# Refining a Minibinder Against a Death-on-Curing Family Toxin

The target is a death-on-curing family toxin from a type II toxin-antitoxin system of a Deltaproteobacteria bacterium. Its binding site is mostly helical, a hydrophobic patch bordered by arginines and glutamates.

Target sequence: MSREIVWIPKLVALRVHAEQLRRHGGEDGMLNERILDSALARARTMVGYLPGAPLEELAASMAVAIAKGHAFVDGNKRTACVVSLMFLRLNGIEISASEDDLAAVFEDIAAGRMLESGLAQWFAENTLPPEW

Starting 93-residue minibinder: MSLEEILNKFSDLVTLGRFLKKLYERIKKNGNEALKRNASYIKKKLYKRFKGSEEAIEMADEVFDEDFDKLSAEEKAEKIEDVLEKYGFIKRN

Predicted complex (target, then binder):
Amino acid sequence: MSREIVWIPKLVALRVHAEQLRRHGGEDGMLNERILDSALARARTMVGYLPGAPLEELAASMAVAIAKGHAFVDGNKRTACVVSLMFLRLNGIEISASEDDLAAVFEDIAAGRMLESGLAQWFAENTLPPEW
Amino acid sequence: MSLEEILNKFSDLVTLGRFLKKLYERIKKNGNEALKRNASYIKKKLYKRFKGSEEAIEMADEVFDEDFDKLSAEEKAEKIEDVLEKYGFIKRN
């Protein structure tokens, strides 16, 4: 019995990045496209090893890789945030947190103060219950 | 645009892309029997579902244009495939 995970297409992630720059400013540009490719593929690989891997762990894997990997000149943290939240929502998990809380968490990720497992736990702790 | 609006916009685009990919697969397997309704009906339902996402509406318009119902099953599948590739939901070799 396999679960069907909704994955984020690369081109959609790139559109998210472009939108974040349009709204928040920053220098446009791709520093290393392979980092984005690897970030999106890593979660798929995790499911290959652990078919029951929690969605929060998959989201955290992508988020950390994007936020710390520097695929883009600017907008890595905000792109990581939106992509990970979008992945969770598409797979039935709604995160309940303020934009300020999210900014602080992703700053901690980028600075190395929070690790991937910490982000996964944070997602799990900040999930809205079903129907709420 | 708020975070919620951004999440809705791009999540809706992915959701439509997945719907179209499944429709593409069904048409390839079953031909025109996969379609229980004409393009106008399908597009109207998609507009209602995705009214908050201009990109999703545009993608739907590209597939379900005025000629769609006139196409053979093979032509319909090709048209859907072309749009899916344009939006990054599939790659061709």
């Amino acid at each position: 019995m396999s679960r069907e995970i909704v994955w984020i297409p690369k081109l959609v992630a790139l559109r998210v990045h472009a939108e974040q720059l349009r709204r928040h400013g920053g220098e446009d540009g791709m520093l290393n496209e392979r980092i984005l490719d690897s970030a999106l593929a890593r979660a798929r690989t995790m499911v290959g090893y652990l078919p029951g891997a929690p969605l929060e762990e998959l989201a955290a894997s992508m988020a950390v890789a994007i936020a710390k990997g520097h695929a883009f000149v600017d907008g890595n943290k905000r792109t990581a945030c939106v992509v990970s939240l979008m992945f969770l929502r598409l797979n039935g998990i709604e995160i309940s947190a303020s934009e300020d809380d999210l900014a602080a968490v992703f700053e901690d990720i980028a600075a190395g103060r929070m690790l991937e497992s910490g982000l996964a736990q944070w997602f799990a702790e900040n999930t809205l219950p079903p129907e709420w | 645009m708020s975070l919620e609006e951004i999440l809705n916009k791009f999540s809706d685009l992915v959701t439509l892309g997945r719907f179209l990919k499944k429709l593409y697969e069904r048409i390839k397997k079953n031909g025109n029997e996969a379609l229980k309704r004409n393009a106008s009906y399908i597009k109207k339902k998609l507009y209602k579902r995705f009214k908050g996402s201009e990109e999703a509406i545009e993608m739907a318009d590209e597939v379900f244009d005025e000629d769609f119902d006139k196409l053979s099953a093979e032509e319909k599948a090709e048209k859907i495939e072309d749009v899916l590739e344009k939006y990054g939901f599939i790659k061709r070799n």

The binder's first helix lies across the site, near the target's Val12, Met86 and Leu90, while helices 3 and 4 reach the target's Arg15. All structures and outcomes described here come from computation, and none from experiment. Each trial changes the binder and is compared with the parent sequence, the best design up to that point.

## Trial 1: L3M and F10M

Both changes put methionine in helix 1. Leu3 rests against the target's Glu99 and forms a backbone hydrogen bond with it, while Phe10 touches the target's Val12, Arg15, Val16, Glu19 and Met86. Predicted affinity falls, and the parent sequence stays. The variant has no reliable bound structure. A flexible methionine may replace the broad ring poorly, but either change could be responsible.

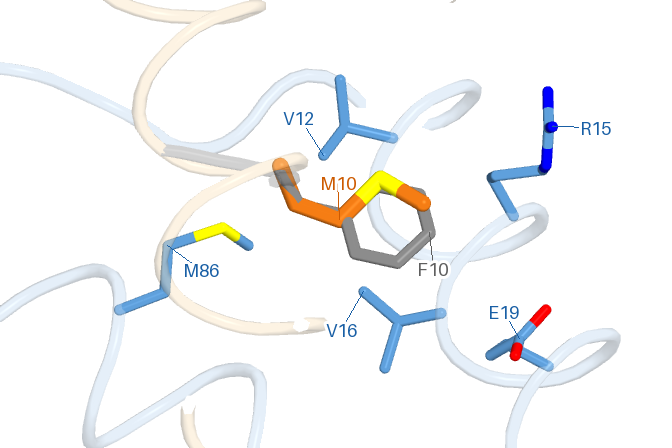
F10M beside target Val12, Arg15, Val16, Glu19 and Met86, with the old side chain gray, the new one orange and target residues blue. Each close-up shows one of several predicted models, with close polar atoms joined by dashes; some don't hold up in repeat predictions, and the text doesn't count them.

## Trial 2: I6F, K86G and Y87R

Ile6, in helix 1, lies against the target's Glu19 and Arg23. In helix 4, Lys86 grazes the target's Leu11 and Tyr87 leans on its Arg15. The variant ranks worse and is dropped. The model cannot place it with confidence, so repulsion between the new Arg87 and the target's Arg15 is only one possible cause.

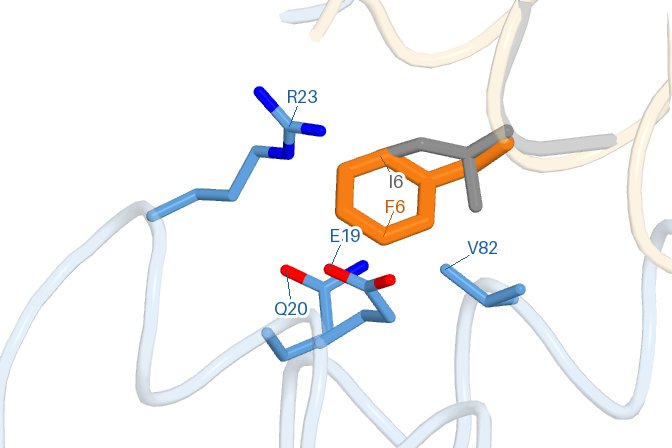
I6F with target Glu19, Gln20, Arg23 and Val82.

## Trial 3: S11V

Ser11, a small polar residue in helix 1, touches the target's Leu90. With valine here, predicted affinity rises, and S11V enters the parent sequence. Val11 keeps that contact and adds the target's Met86 and Arg89, although binder Val14 loses touch with target Pro9. The gain belongs to this single change, probably because valine covers a largely nonpolar surface better than a hydroxyl group does.

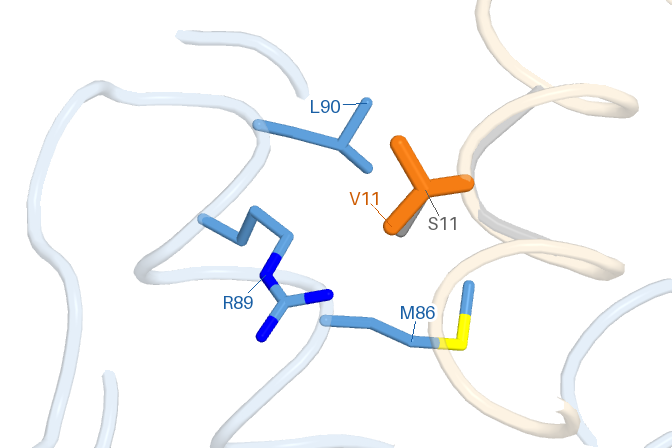
S11V with target Met86, Arg89 and Leu90.

## Trial 4: F10L and K86S

Phe10 now contacts the target's Arg15, Val16, Glu19 and Met86, whereas Lys86 only brushes its Leu11. Predicted affinity is far lower, and neither change is kept. No dependable complex emerges. Leucine is hydrophobic but smaller than phenylalanine, so lost packing at position 10 is a plausible cause, though K86S may contribute.

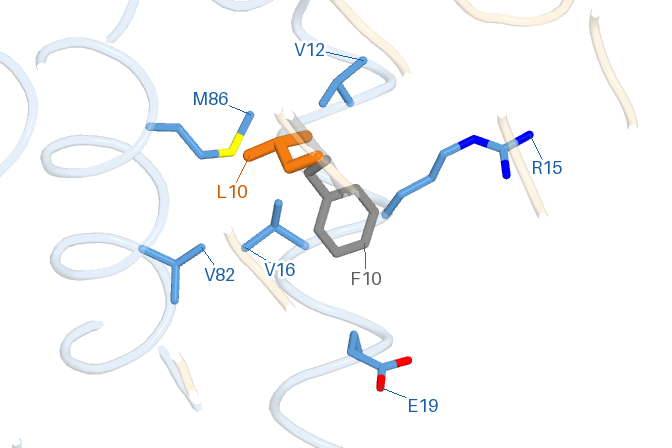
F10L, overlaid on the earlier design's pose, with target Val12, Arg15, Val16, Glu19, Val82 and Met86.

## Trial 5: Y87W

This change enlarges the aromatic side chain of Tyr87, which lies against the target's Arg15. The variant ranks about the same, so tyrosine stays. Trp87 meets the same arginine and finds no new partner, suggesting that either ring serves in this setting.

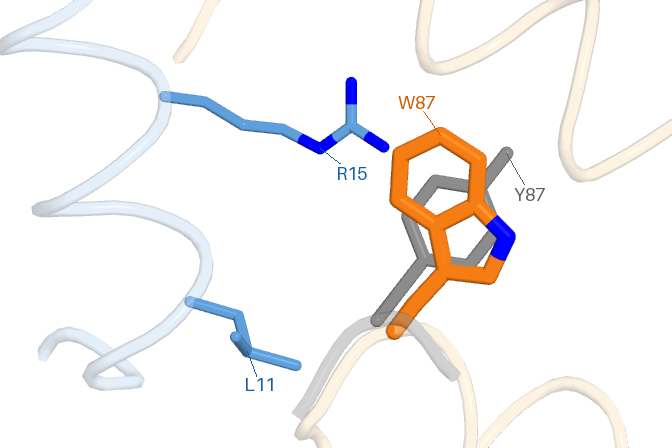
Y87W with target Leu11 and Arg15.

## Trial 6: F10M and L13Y

Phe10 sits among the target's Arg15, Val16, Glu19 and Met86. Leu13, a turn further along helix 1, lightly touches the target's Val12 and Arg15. By the model, the variant is less likely to bind, and it is set aside. Its position on the target is uncertain. Every replacement of Phe10 so far accompanies a loss, which suggests that the ring matters, but a bulky Tyr13 could also crowd the interface.

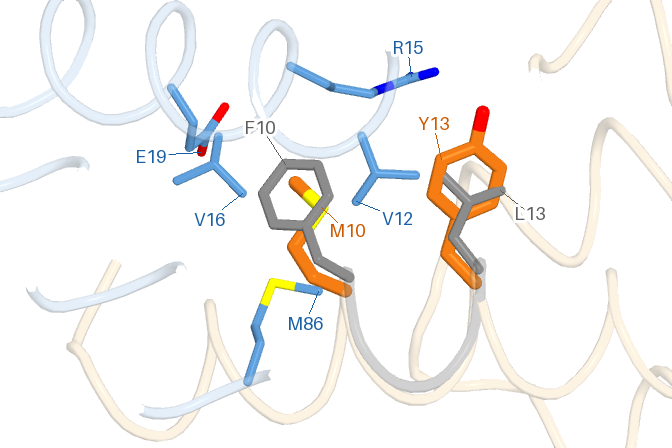
F10M and L13Y with target Val12, Arg15, Val16, Glu19 and Met86.

## Trial 7: I6L, L7R and K86R

In the parent sequence, Ile6 touches the target's Arg23 and Val82, Leu7 nestles among its Val82, Leu85, Met86 and Arg89, and Lys86 skims its Leu11. Predicted affinity is essentially unchanged, and the changes are not adopted.

Leu6 meets the target's Glu19 and Gln20, while Arg86 remains peripheral. Arg7 still lies along the target's Leu85, Met86 and Arg89 and forms a salt bridge with its Glu94. However, it brings positive charge near target Arg89, which loses its salt bridge to binder Glu4 and its hydrogen bond to binder Asn8. The gains and losses may cancel.

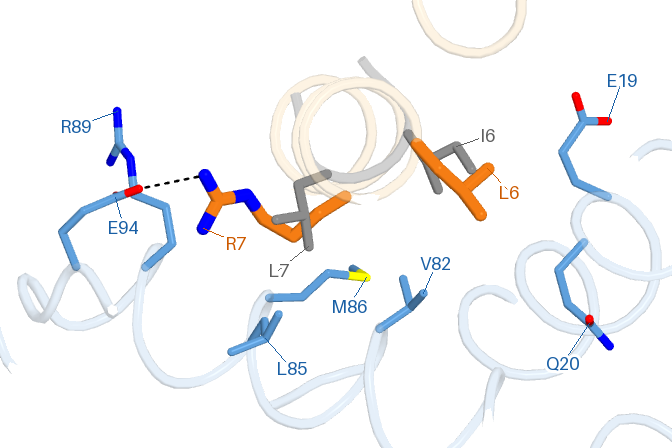
L7R and I6L with target Glu19, Gln20, Val82, Leu85, Met86, Arg89 and Glu94.

## Trial 8: I6D and E54D

Aspartate replaces both Ile6, which contacts the target's Arg23 and Val82, and Glu54, a helix 3 residue with no stable target contact. The design ranks better, and both changes are carried forward.

Asp6 forms a salt bridge with the target's Arg23 and a hydrogen bond with its Gln20, despite the like charge of target Glu19 nearby. Binder Ser2 and Glu5 also engage that arginine as Met1 leaves it, and Leu13 settles against target Val12. A carboxylate appears to suit this polar edge, although the effect of I6D cannot be separated from that of E54D.

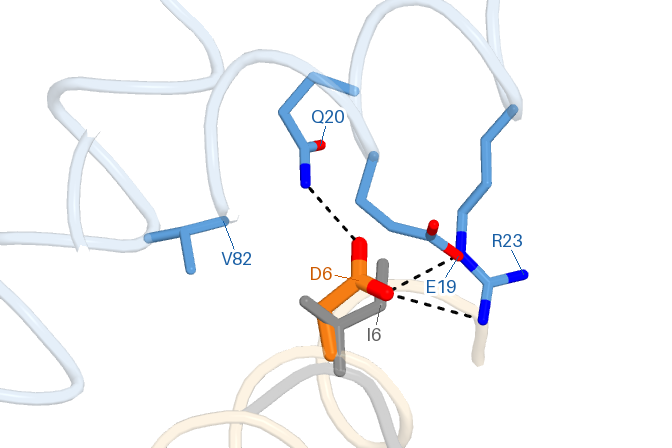
I6D with target Glu19, Gln20, Arg23 and Val82.

## Trial 9: E33K and Y87W

Glu33 lies in a binder loop without lasting target contact, and Tyr87 still rests on the target's Arg15. Predicted affinity is lower, so the parent sequence stands. Trp87 keeps the arginine contact, and Lys33 gains no partner on the target. The contacts do not explain the loss.

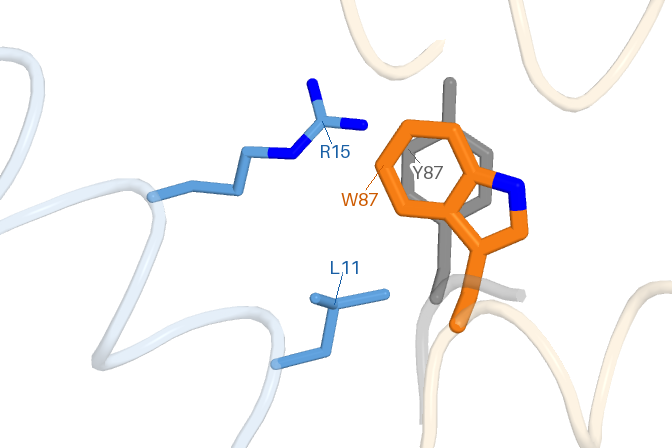
Y87W beside target Leu11 and Arg15.

## Trial 10: L13A, F50Y and Y87W

Leu13 touches the target's Val12, and Tyr87 its Arg15. Phe50, in helix 2, has no persistent contact with the target. Predicted affinity rises sharply, and all three changes join the parent sequence.

Neither Ala13 nor Tyr50 holds a target contact, but Trp87 now covers the target's Leu11, Val12 and Arg15 and forms a backbone-to-backbone hydrogen bond with that leucine. Binder Phe10 regains target Val12, Val14 regains target Pro9, and Glu55 lies against target Arg15. Since Y87W brings no gain in trials 5 and 9, any benefit seems to depend on its surroundings. Trimming Leu13 may give the larger ring room, though a role for F50Y cannot be excluded.

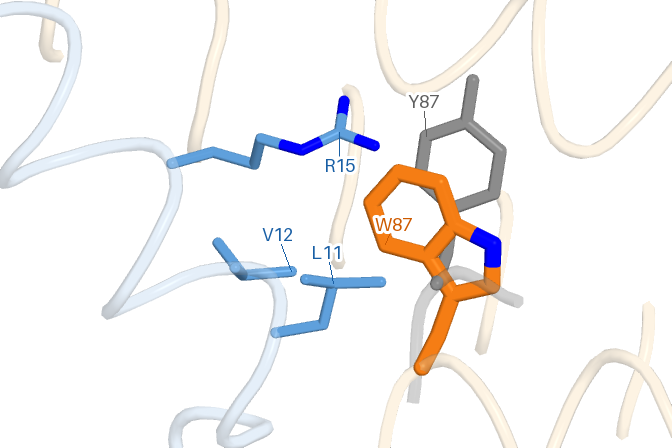
Y87W with target Leu11, Val12 and Arg15.

## Trial 11: R18N

Arg18, in helix 1, lies against the target's Val6, a loop residue. With asparagine, the ranking hardly moves, and arginine is retained. The shorter Asn18 scarcely reaches that valine, which suggests the contact contributes little.

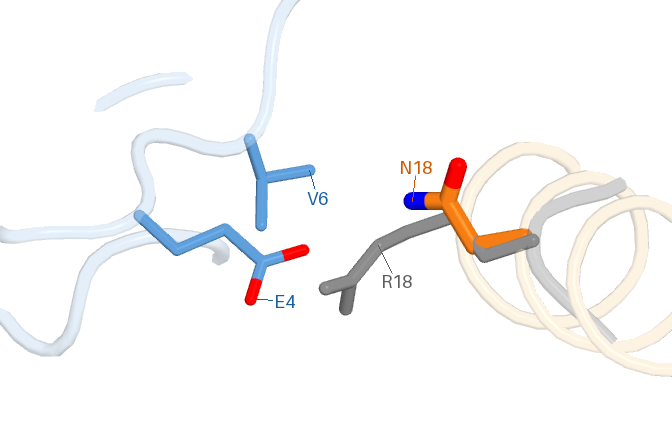
R18N with target Glu4 and Val6.

## Trial 12: E5A and F89Y

Glu5, in helix 1, forms a salt bridge with the target's Arg23, and the loop residue Phe89 rests on the target's Pro9. The variant ranks far worse and is discarded. Ala5 cannot make the salt bridge, Tyr89 keeps the proline contact, and binder Met1 loses a backbone hydrogen bond to target Glu99. The missing charge pair is a likely cause, but the added hydroxyl may also carry a cost.

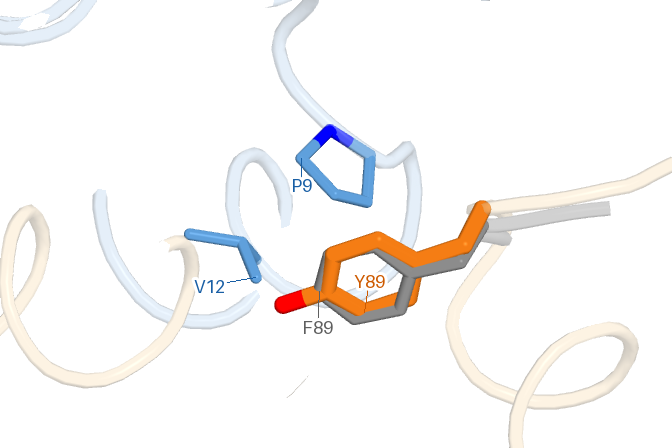
F89Y with target Pro9 and Val12.

## Trial 13: L7M and E55D

Leu7 contacts the target's Leu85, Met86 and Arg89, while Glu55, in helix 3, touches its Arg15. Predicted affinity falls, and both changes are left behind. Met7 keeps the same partners, and Asp55 even adds a salt bridge to target Arg15. Elsewhere, binder Val11 loses target Arg89, and Lys9 touches target Glu19 but approaches the like-charged target Arg23. These shifts may outweigh the new salt bridge.

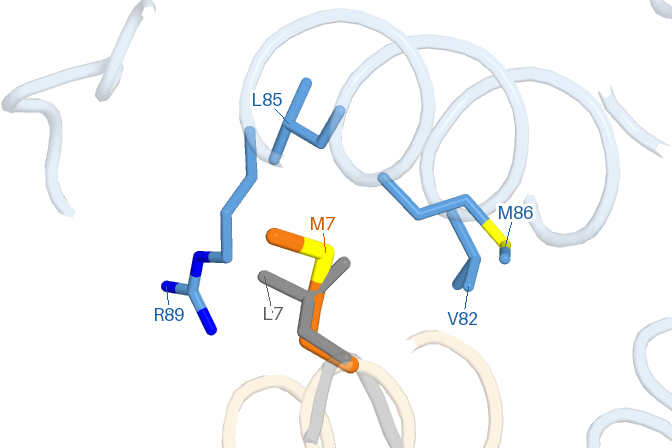
L7M with target Val82, Leu85, Met86 and Arg89.

## Trial 14: L3F

Leu3 touches the target's Leu85 and Glu99, with a backbone hydrogen bond to the latter. Phenylalanine makes the design less likely to bind, by the model, so leucine stays. Phe3 keeps both interactions with the glutamate and trades the target's Leu85 for its Cys81, Val82 and Leu102. Meanwhile, binder Met1 loses its hydrogen bond to target Glu99, and Ser2 parts from target Arg23. The larger ring may gain its contacts by displacing the start of the helix.

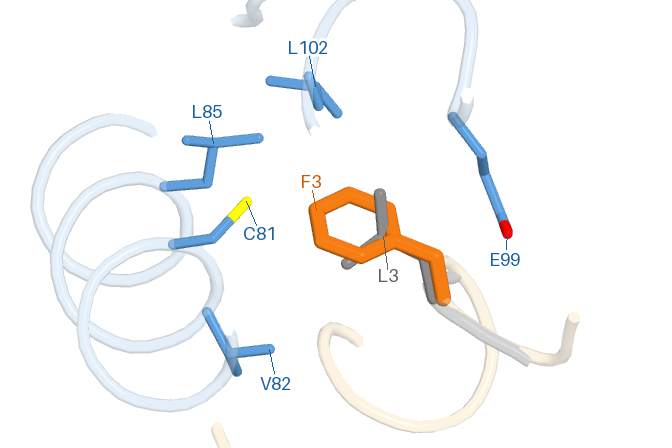
L3F with target Cys81, Val82, Leu85, Glu99 and Leu102.

## Trial 15: V14L and K86V

Val14, in helix 1, fits among the target's Pro9, Val12 and Leu90, and Lys86 now rests on its Leu11. Predicted affinity falls steeply, and the parent sequence is kept. The model finds no convincing bound arrangement. Leucine may be too large for the space at position 14, or valine, a poorer helix former than lysine, may disturb helix 4.

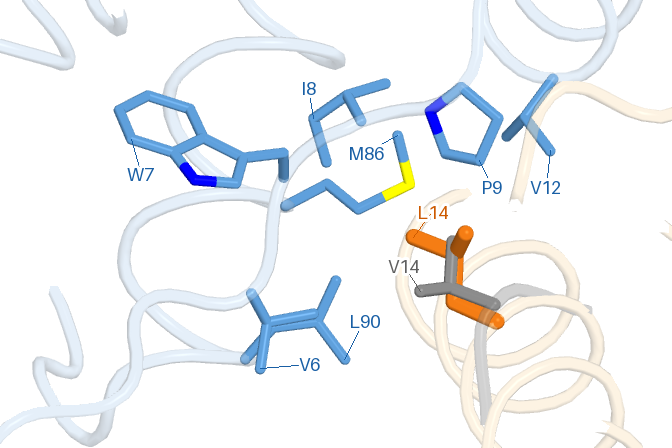
V14L with target Val6, Trp7, Ile8, Pro9, Val12, Met86 and Leu90.

## Trial 16: M1N and K21I

Met1, at the binder's amino terminus, makes a backbone hydrogen bond to the target's Glu99. Lys21, in helix 1, has no regular partner on the target. Predicted affinity is higher, and both changes are kept. Asn1 only grazes the glutamate and Ile21 makes no lasting target contact, so the interface offers no clear explanation.

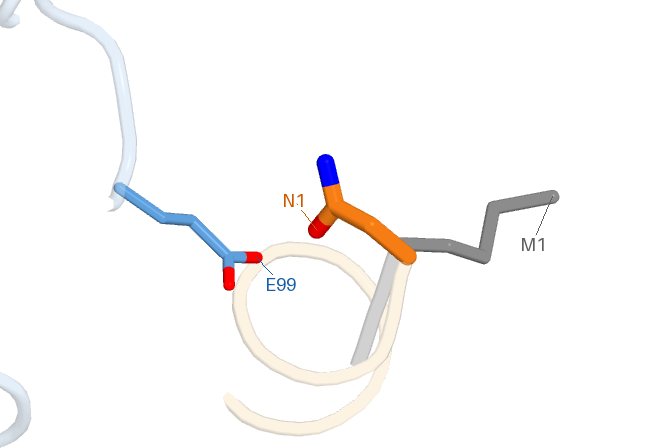
M1N with target Glu99.

## The resulting design

The best design comes from trial 16 and carries M1N, I6D, S11V, L13A, K21I, F50Y, E54D and Y87W. It ranks far better than the start, and its interface is predicted with confidence.

Final sequence: NSLEEDLNKFVDAVTLGRFLIKLYERIKKNGNEALKRNASYIKKKLYKRYKGSDEAIEMADEVFDEDFDKLSAEEKAEKIEDVLEKWGFIKRN

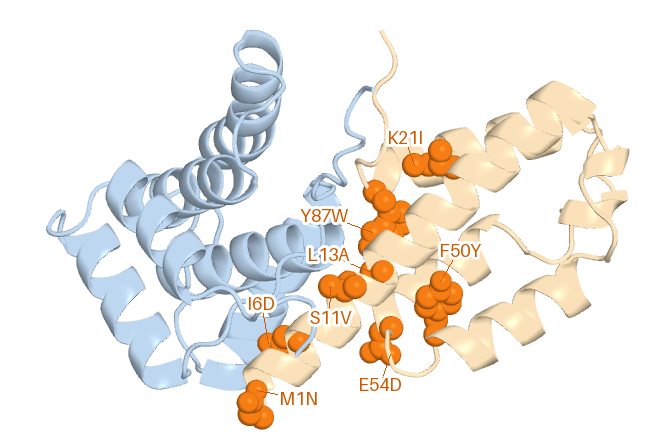
The final complex, with the target pale blue, the binder pale orange and side chains that differ from the start as orange spheres.

## What this target asks of a binder

The predictions favor a helix with a closely fitted hydrophobic face: Leu3 and Leu7 against the target's Leu85, aromatic Phe10 across its Val12, Val16 and Met86, and compact Val11 and Val14 against its Leu90. Beside this helix, Trp87 covers the target's Leu11, Val12 and Arg15, and is favored when accompanied by Ala13 and Tyr50.

At the rim, the favored designs offer acidic side chains to the target's arginines: binder Glu5 and Asp6 to Arg23, binder Glu4 to Arg89, and binder Glu58 to Arg15. Binder Lys9 pairs with the target's Glu19.

The predictions argue against phenylalanine at binder position 3. With less certainty, because these changes come in combinations, they also discourage replacing Phe10, enlarging Val14 or removing the charge of Glu5.